# Minibinder substitutions against a Flavobacteriaceae acetyltransferase

Target, an acetyltransferase from Flavobacteriaceae: MKPLYIVGAGGAAKEIYLLIKEINRSKLTYDFKGFIDVSKEDVLRIGNSKFDIINESDFLNNYSDKVSVVLGLGDTNLIKKIISRYKERSNIEFPNIIHPNVSIDESVRLDIGNVITNQCVFTVDISLGSFNYINRGVHIGHDCKIGSYNVINPCSVISGGVEIGDENLVGTNATILQYLKIGSNNIIGASALLTKDIANEFRMIGIPAKNIQQ

Starting minibinder: SIEEEAEELLDEFEEKLEELKEKAYAGEITEEQFISKLARIFAAYYLRLEEIDDFKDQEIYRETVEKMADLAEKAYDETMEDFEEDEEDGR

Predicted complex (target, then binder):
Amino acid sequence: MKPLYIVGAGGAAKEIYLLIKEINRSKLTYDFKGFIDVSKEDVLRIGNSKFDIINESDFLNNYSDKVSVVLGLGDTNLIKKIISRYKERSNIEFPNIIHPNVSIDESVRLDIGNVITNQCVFTVDISLGSFNYINRGVHIGHDCKIGSYNVINPCSVISGGVEIGDENLVGTNATILQYLKIGSNNIIGASALLTKDIANEFRMIGIPAKNIQQ
Amino acid sequence: SIEEEAEELLDEFEEKLEELKEKAYAGEITEEQFISKLARIFAAYYLRLEEIDDFKDQEIYRETVEKMADLAEKAYDETMEDFEEDEEDGR
Repeated sequence: MKPLYIVGAGGAAKEIYLLIKEINRSKLTYDFKGFIDVSKEDVLRIGNSKFDIINESDFLNNYSDKVSVVLGLGDTNLIKKIISRYKERSNIEFPNIIHPNVSIDESVRLDIGNVITNQCVFTVDISLGSFNYINRGVHIGHDCKIGSYNVINPCSVISGGVEIGDENLVGTNATILQYLKIGSNNIIGASALLTKDIANEFRMIGIPAKNIQQ
Repeated sequence: SIEEEAEELLDEFEEKLEELKEKAYAGEITEEQFISKLARIFAAYYLRLEEIDDFKDQEIYRETVEKMADLAEKAYDETMEDFEEDEEDGR
């Protein structure tokens, strides 16, 4: 079994803990060692269980054995900054953590460190970069190209031929129509319907979505 | 035919939008619930369209999606206007 830590101690981290348990029930793969957080050492409670929270500096300075690390962070502003500290360590690897019930066709290309939770639908000829959080029930159409450090929230629809850059937040129940091009650092609001290309740093709300940022 | 299936889907979609609008006008759902349910209805029918349309025939697909988007925008605008008027009247 591969030793694994989850970075973060919030809701996303708890959901990833559950995902690790589901993976292990399907095929024993990971030796879950605990959570890592930037704050002080503490204990994280999940139901009747409790788990150690390891201080991040202590982990990075003292852990020298081979280890898997997964990001349990739902904030796009934090993911890229935090992971840069871990990527400097040659002993740390970043596996893709994929729910066992999600089928990933051989035509789908994934880089590293992605989290793909239950009920996601991946179709064909999709490319997904690194450190994306693809939440429950997300649908990704054919030929999509998705960059890195994105958080795609539950039940969103990414239609065929869509291109998405980096560090975007796609809100719960959002729908992105086919062949749209989306840059980086955008927020697509919950339940928004995106009907047009957007560049960077847009905040898109409504049906159809309109930019609310001046 | 694909055209006939797309038209039936549009008719069902429009009917669902009208049902949702009626619930909103009757005060049975909140503004937030209306927006969320409208988005879910759109997504559900959009995904059904992907099962009907041959992805090689993008014109039929595009035309149908444009009609769905127009219907959704109309339902959104009309219903959101009603919510705003109720708020101003204090009811």

Every structure and every effect on binding below is a computational prediction, not a measurement.

## Trial 1: Positions 58 and 61

Carrying Q to M at position 58 and Y to R at position 61, the binder formed a complex predicted to be about as stable as that of the parent, the best design so far. Both sites lay in binder helix 3. M58 settled against target Y179, which Q58 had only grazed, and R61 kept the tyrosine's contact with target Q178. Binder Y46 also gained a hydrogen bond to the Q178 backbone. These additions brought no clear benefit, and the starting design remained the parent.

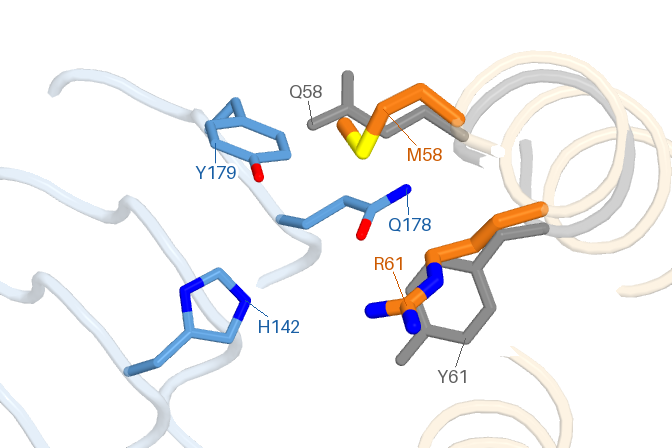
Y to R at position 61 and Q to M at position 58 near target H142, Q178 and Y179, with old side chains gray, new ones orange and target residues blue. Each close-up shows one of several predicted models, with close polar atoms joined by dashes; the description keeps to bonds found in a majority of the models.

## Trial 2: Position 61

The predicted affinity conferred by Y to F at position 61 far exceeded the parent's. The ring still rested against target Q178, and binder Y46 gained the hydrogen bond to that residue's backbone. That bond had also appeared in trial 1, so it was unlikely to be the whole explanation. Removing the hydroxyl may have preserved useful packing while sparing a polar group the cost of leaving water. This design became the parent.

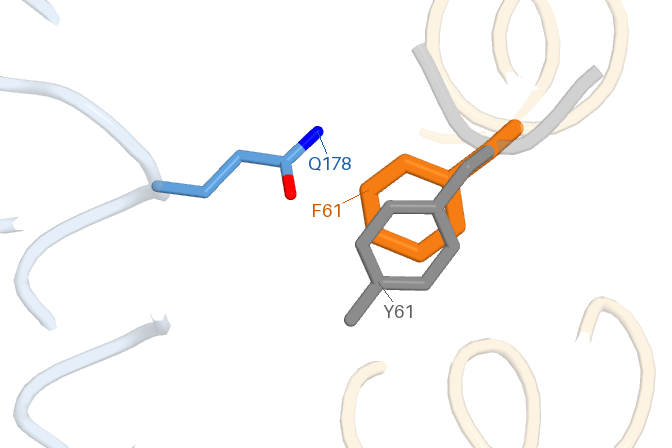
Y to F at position 61, beside target Q178.

## Trial 3: Position 55

After F to N at position 55, computed affinity stood below the parent's. F55, in the binder loop between helices 2 and 3, had lain against target H142, whereas asparagine only brushed H142 and Y179. A small polar amide was probably a poor replacement for a broad ring against the histidine. F55 was retained.

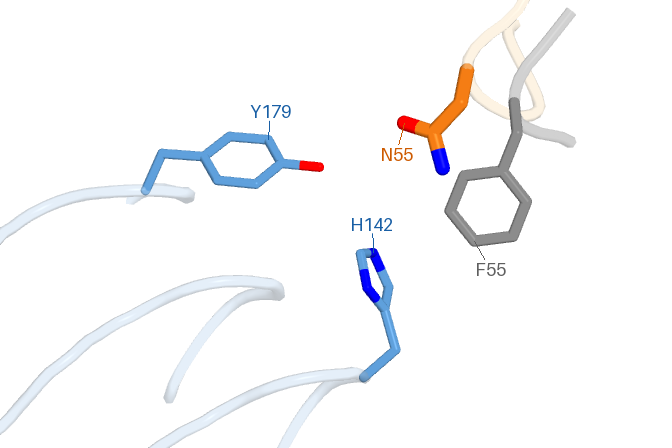
F to N at position 55, with target H142 and Y179.

## Trial 4: Positions 39 and 73

In silico, A to L at position 39 together with E to I at position 73 sharply lowered affinity. In the parent, A39 of helix 2 sat against target S191, and E73 of helix 3 against target P208. The variant could not be placed reliably on the target, so its contacts were unknown. Leucine may have overfilled a space suited to alanine, but the loss could not be assigned to either substitution. Neither was kept.

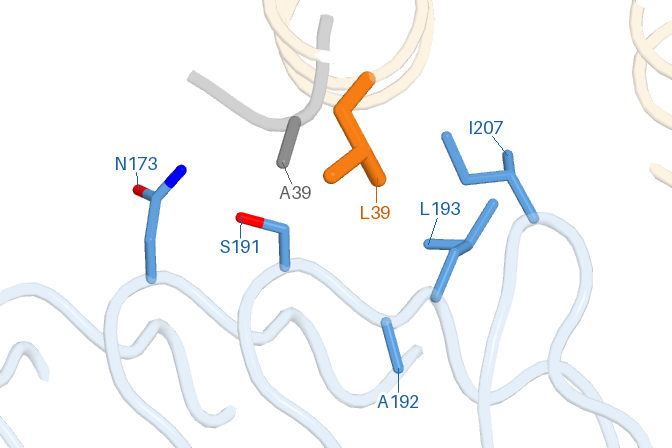
A to L at position 39, among target N173, S191, A192, L193 and I207.

## Trial 5: Position 47

With L to M at position 47, the modelled complex appeared less stable than the parent's. L47, in helix 2, had fitted against target H139 and V157, but methionine made no lasting contact. Binder F42 also lost target L177, and binder Y46 lost its hydrogen bond to target S159, although the binder's S36 backbone gained one to target N173. Branched leucine seemed to seat this stretch of helix better than a flexible chain of similar size, and it stayed.

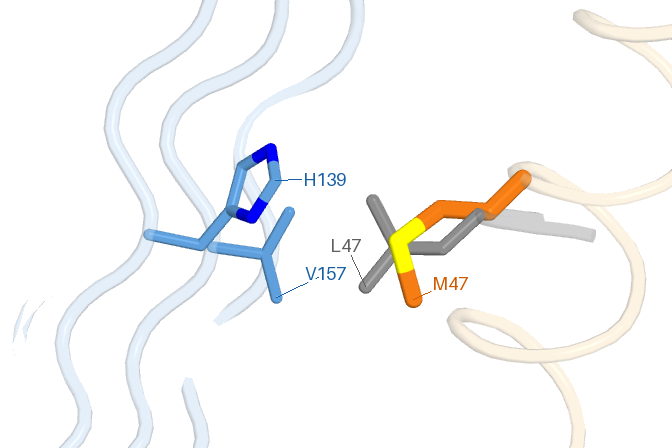
L to M at position 47, next to target H139 and V157.

## Trial 6: Positions 39 and 46

The affinity computed for A to L at position 39 plus Y to V at position 46 trailed the parent's by a wide margin. No dependable binding arrangement emerged. Y46, in helix 2, had lain against target S159 and L177 while hydrogen bonding to S159 and the Q178 backbone. Valine had neither the reach nor the hydroxyl for that role. However, leucine beside target S191 had also featured in trial 4 and remained a suspect. The pair was discarded.

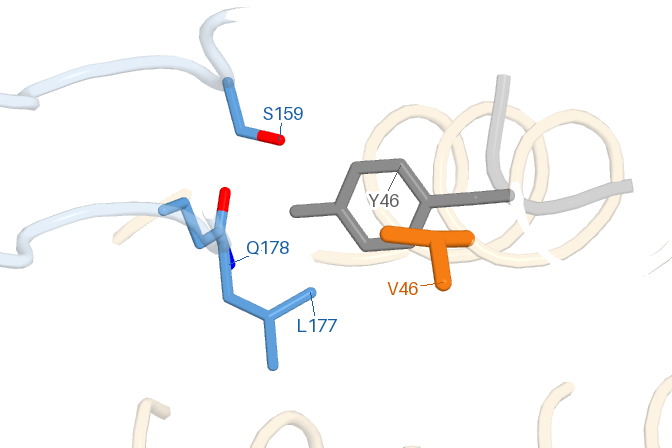
Y to V at position 46, with target S159, L177 and Q178.

## Trial 7: Position 35

Predicted affinity after I to A at position 35 fell far below the parent's, and the binder's placement became uncertain. I35, in helix 2, had made only glancing contact with target S191 and I207, which did not explain so large an effect. Its hydrophobic bulk may have supported the binder's own fold or sheltered the edge of the interface. I35 was kept.

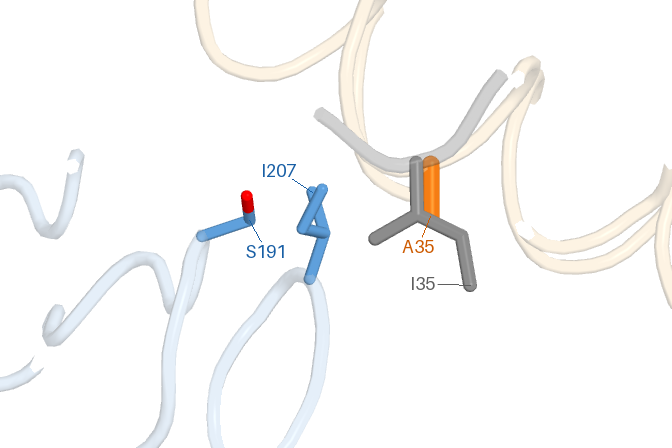
I to A at position 35, near target S191 and I207.

## Trial 8: Positions 42 and 73

Modelling indicated that F to L at position 42 with E to Q at position 73 should greatly reduce affinity. It yielded no trustworthy complex. F42, in helix 2, had spanned target T175, L177 and L193, a largely nonpolar patch that leucine might cover less fully. Glutamine preserved the length of E73, beside target P208, but removed its charge. The two effects could not be separated, and the parent was unchanged.

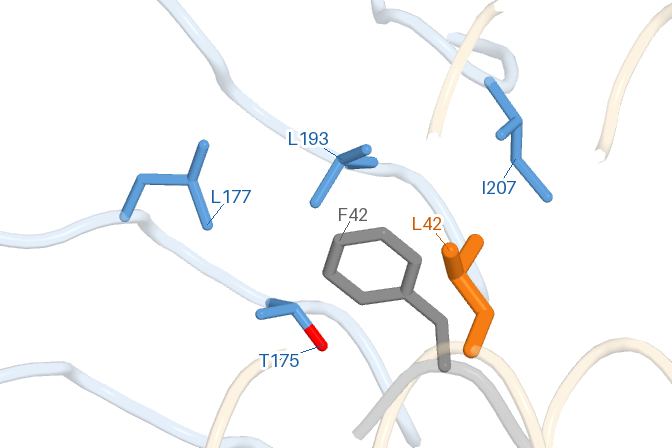
F to L at position 42, facing target T175, L177, L193 and I207.

## Trial 9: Positions 53 and 65

Bearing D to A at position 53 and V to T at position 65, the binder gave a predicted complex more stable than the parent's. Position 53, at the end of helix 2, had no persistent target contact before or after. T65, in helix 3, met target L177 as the similarly shaped valine had. The visible gain came from binder D54, which now hydrogen bonded to target H142 and Q178. Removing the neighbouring charge may have helped D54 settle, though neither substitution was tested alone. Both were carried into the new parent.

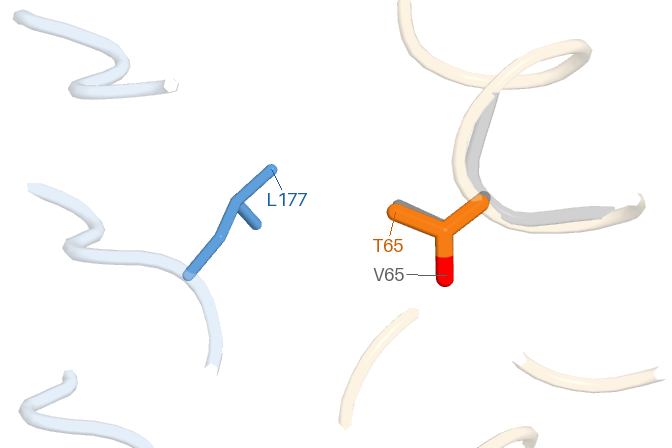
V to T at position 65, beside target L177.

## Trial 10: Position 61

The expected affinity with F to K at position 61 fell short of the parent's. Lysine scarcely reached target Q178, against which the ring had rested, and binder D54 lost its hydrogen bonds to target H142 and Q178. Together with the earlier tyrosine and arginine variants, this suggested that a flat, wholly nonpolar side chain suited the site best, perhaps by steadying Q178 for D54. F61 stayed.

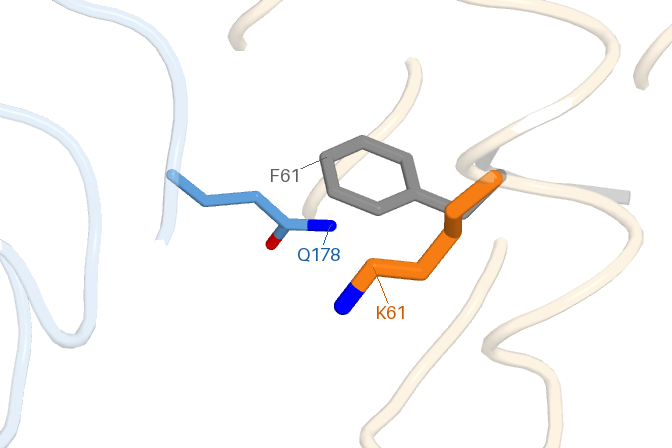
F to K at position 61, next to target Q178.

## Trial 11: Positions 47 and 76

Following L to S at position 47 and Y to I at position 76, modelled affinity stood well beneath the parent's, with no reliable docking arrangement. Serine offered little to replace leucine's contact with target H139 and V157. In helix 3, isoleucine removed the ring that had lain against target I207. Lost packing at either site could have been responsible, and both substitutions were dropped.

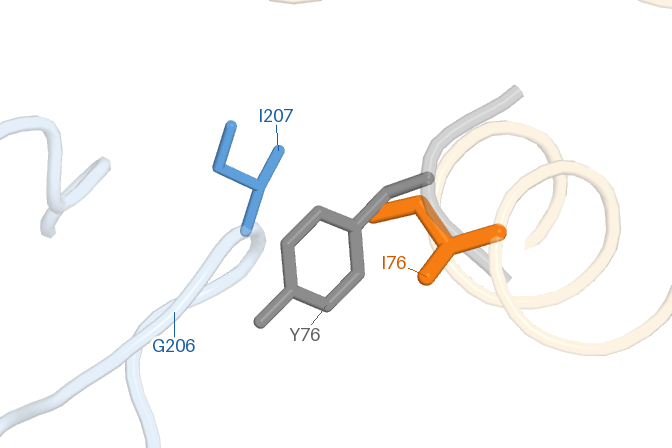
Y to I at position 76, near target G206 and I207.

## Trial 12: Positions 35 and 42

By computation, I to Y at position 35 combined with F to W at position 42 weakened binding severely. The binder had no well-defined position on the target. Both substitutions enlarged helix 2 side chains, the first near target S191 and I207 and the second over target T175, L177 and L193. Crowding was a plausible cause, though unproven at either site. Since smaller residues had also fared poorly in trials 7 and 8, fit seemed to matter more than bulk. The parent was retained.

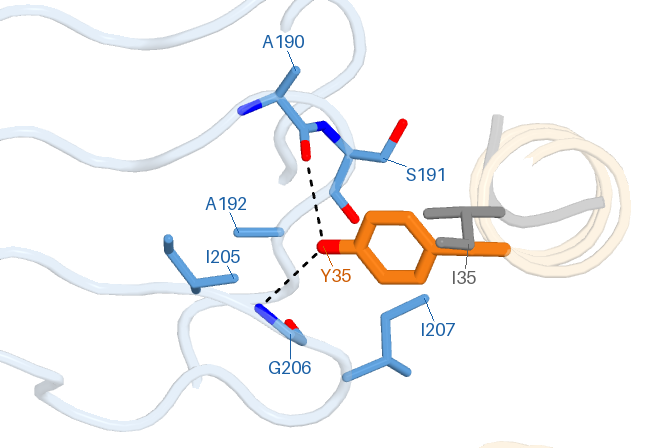
I to Y at position 35, with target A190, S191, A192, I205, G206 and I207.

## Trial 13: Position 22

Carrying E to A at position 22, the binder was predicted to form a complex about as stable as the parent's. Neither side chain at this helix 1 site made sustained contact with the target. Alanine suits a helix, and the lost charge apparently mattered little away from the interface. The substitution was not adopted.

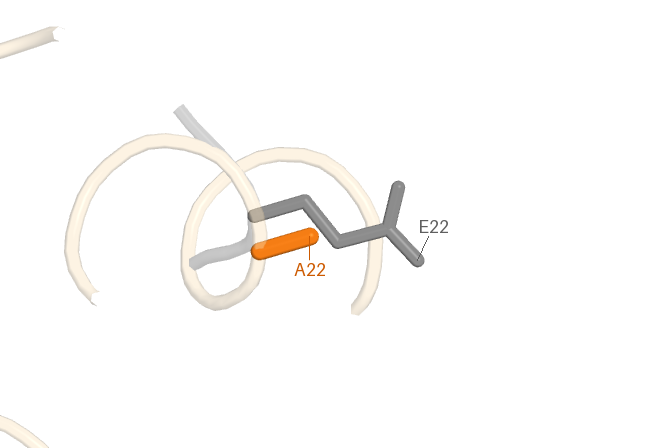
E to A at position 22, with no target residue close enough to be drawn.

## Trial 14: Positions 39 and 47

The predicted affinity conferred by A to V at position 39 and L to R at position 47 lagged far behind the parent's. V39 kept target S191 and added L193, but R47 lost target H139 and only skimmed V157. Binder F42 lost target T175, Y46 lost its packing with target S159, and D54 lost its hydrogen bond to target H142. The binder's S36 backbone gained a bond to target N173, as in trial 5. This pattern suggested that helix 2 had shifted, through extra bulk at 39, a charged chain at 47, or both. Neither was kept.

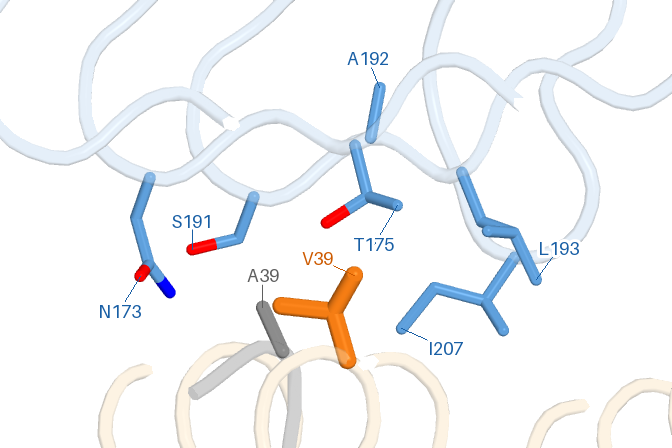
A to V at position 39, among target N173, T175, S191, A192, L193 and I207.

## Trial 15: Position 40

Computed affinity after R to K at position 40 stood roughly level with the parent's. Both residues lay against target N173 from helix 2. The site appeared to accept either long, positively charged side chain, with no particular need for arginine's guanidinium group. R40 remained.

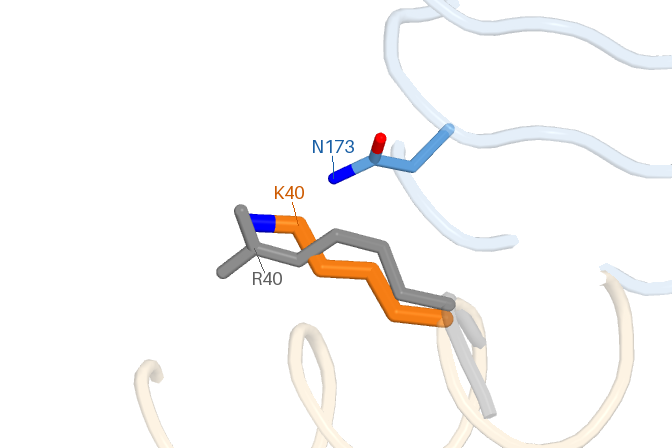
R to K at position 40, beside target N173.

## Trial 16: Positions 55 and 58

In silico, F to I at position 55 with Q to M at position 58 lowered affinity. Isoleucine lost the loop's packing against target H142. M58 lightly touched target Q178, as glutamine had, and also grazed Y179. Trial 3 made the missing ring the likelier cause, and hinted that position 55 needed an aromatic face as well as hydrophobicity, although M58 could have contributed. The pair was set aside.

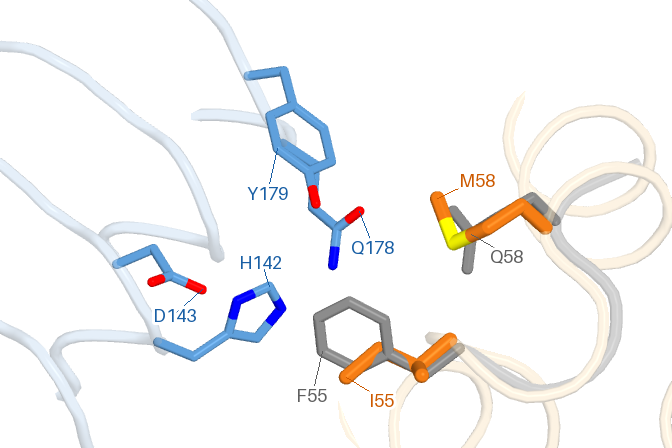
F to I at position 55 and Q to M at position 58, with target H142, D143, Q178 and Y179.

## Trial 17: Positions 12 and 62

With E to N at position 12 and R to Q at position 62, the modelled complex appeared about as stable as the parent's. These sites, in helices 1 and 3 respectively, held no regular contact with the target in either design. Binder Q58 gained a hydrogen bond to target Q178 without clear benefit, perhaps because water satisfied these amides equally well. The parent stayed as it was.

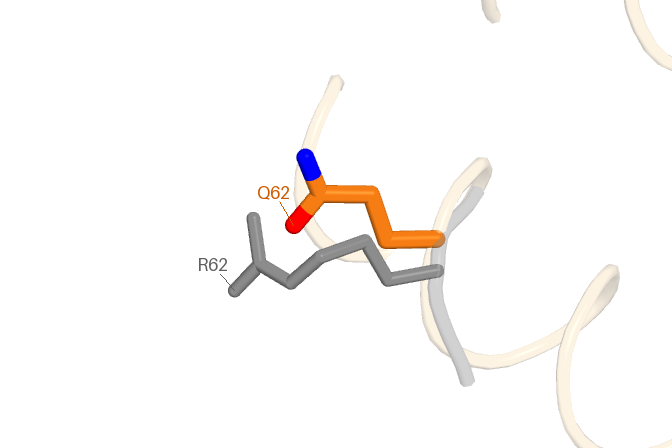
R to Q at position 62, with no target residue near enough to be shown.

## Trial 18: Positions 47 and 73

The affinity expected from L to F at position 47 and E to F at position 73 trailed the parent's substantially, and no credible bound arrangement was found. One ring replaced the leucine against target H139 and V157, where it may have been too large. The other replaced the glutamate against target P208. Aromatic rings often pair well with proline, but any such benefit was absent or masked here. Both substitutions were rejected.

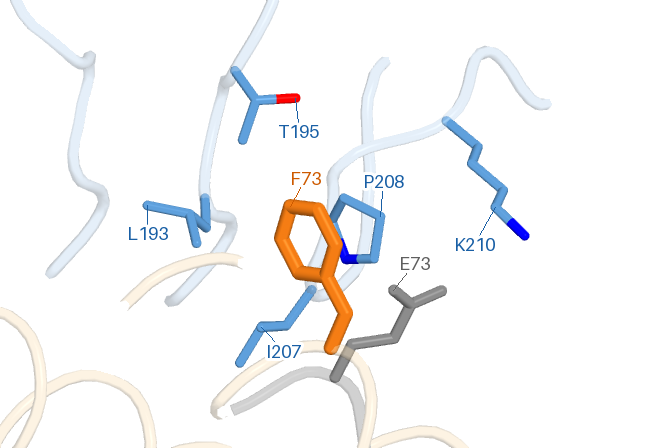
E to F at position 73, near target L193, T195, I207, P208 and K210.

## The best design and what the target wants

The best design came from trial 9 and combined Y to F at position 61, D to A at position 53 and V to T at position 65. Its interface was modelled with confidence, and its predicted binding was far better than the starting design's.

Final minibinder: SIEEEAEELLDEFEEKLEELKEKAYAGEITEEQFISKLARIFAAYYLRLEEIADFKDQEIFRETTEKMADLAEKAYDETMEDFEEDEEDGR

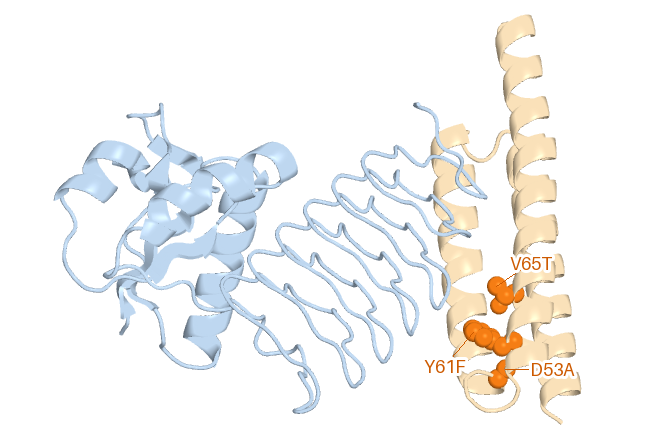
The whole final complex, with the target pale blue, the binder pale orange and the side chains that differ from the start as orange spheres.

The predictions favored a closely fitted binder helix 2 along the target's loops. It carried small A39 against target S191, aromatic F42 over T175, L177 and L193, and branched L47 against H139 and V157. Binder Y46 supplied a ring against target S159 and L177 and a hydrogen bond to the Q178 backbone. Binder L38 and Y76 met target I207, E73 met P208, and S36 and R40 engaged N173, with lysine tolerated at 40.

Around target H142 and Q178, the predictions favored nonpolar rings at binder positions 55 and 61, with D54 hydrogen bonding to both target residues. A53 and T65, the latter against target L177, were supported as a pair.

Single substitutions argued against shrinking binder I35 to alanine, placing methionine at 47, or exchanging the rings at 55 and 61 for polar chains. Enlarging A39 and replacing F42, Y46, E73 or Y76 also looked risky, but that evidence came only from paired substitutions. Changes away from the interface at 12, 22 and 62 made little difference to predicted binding.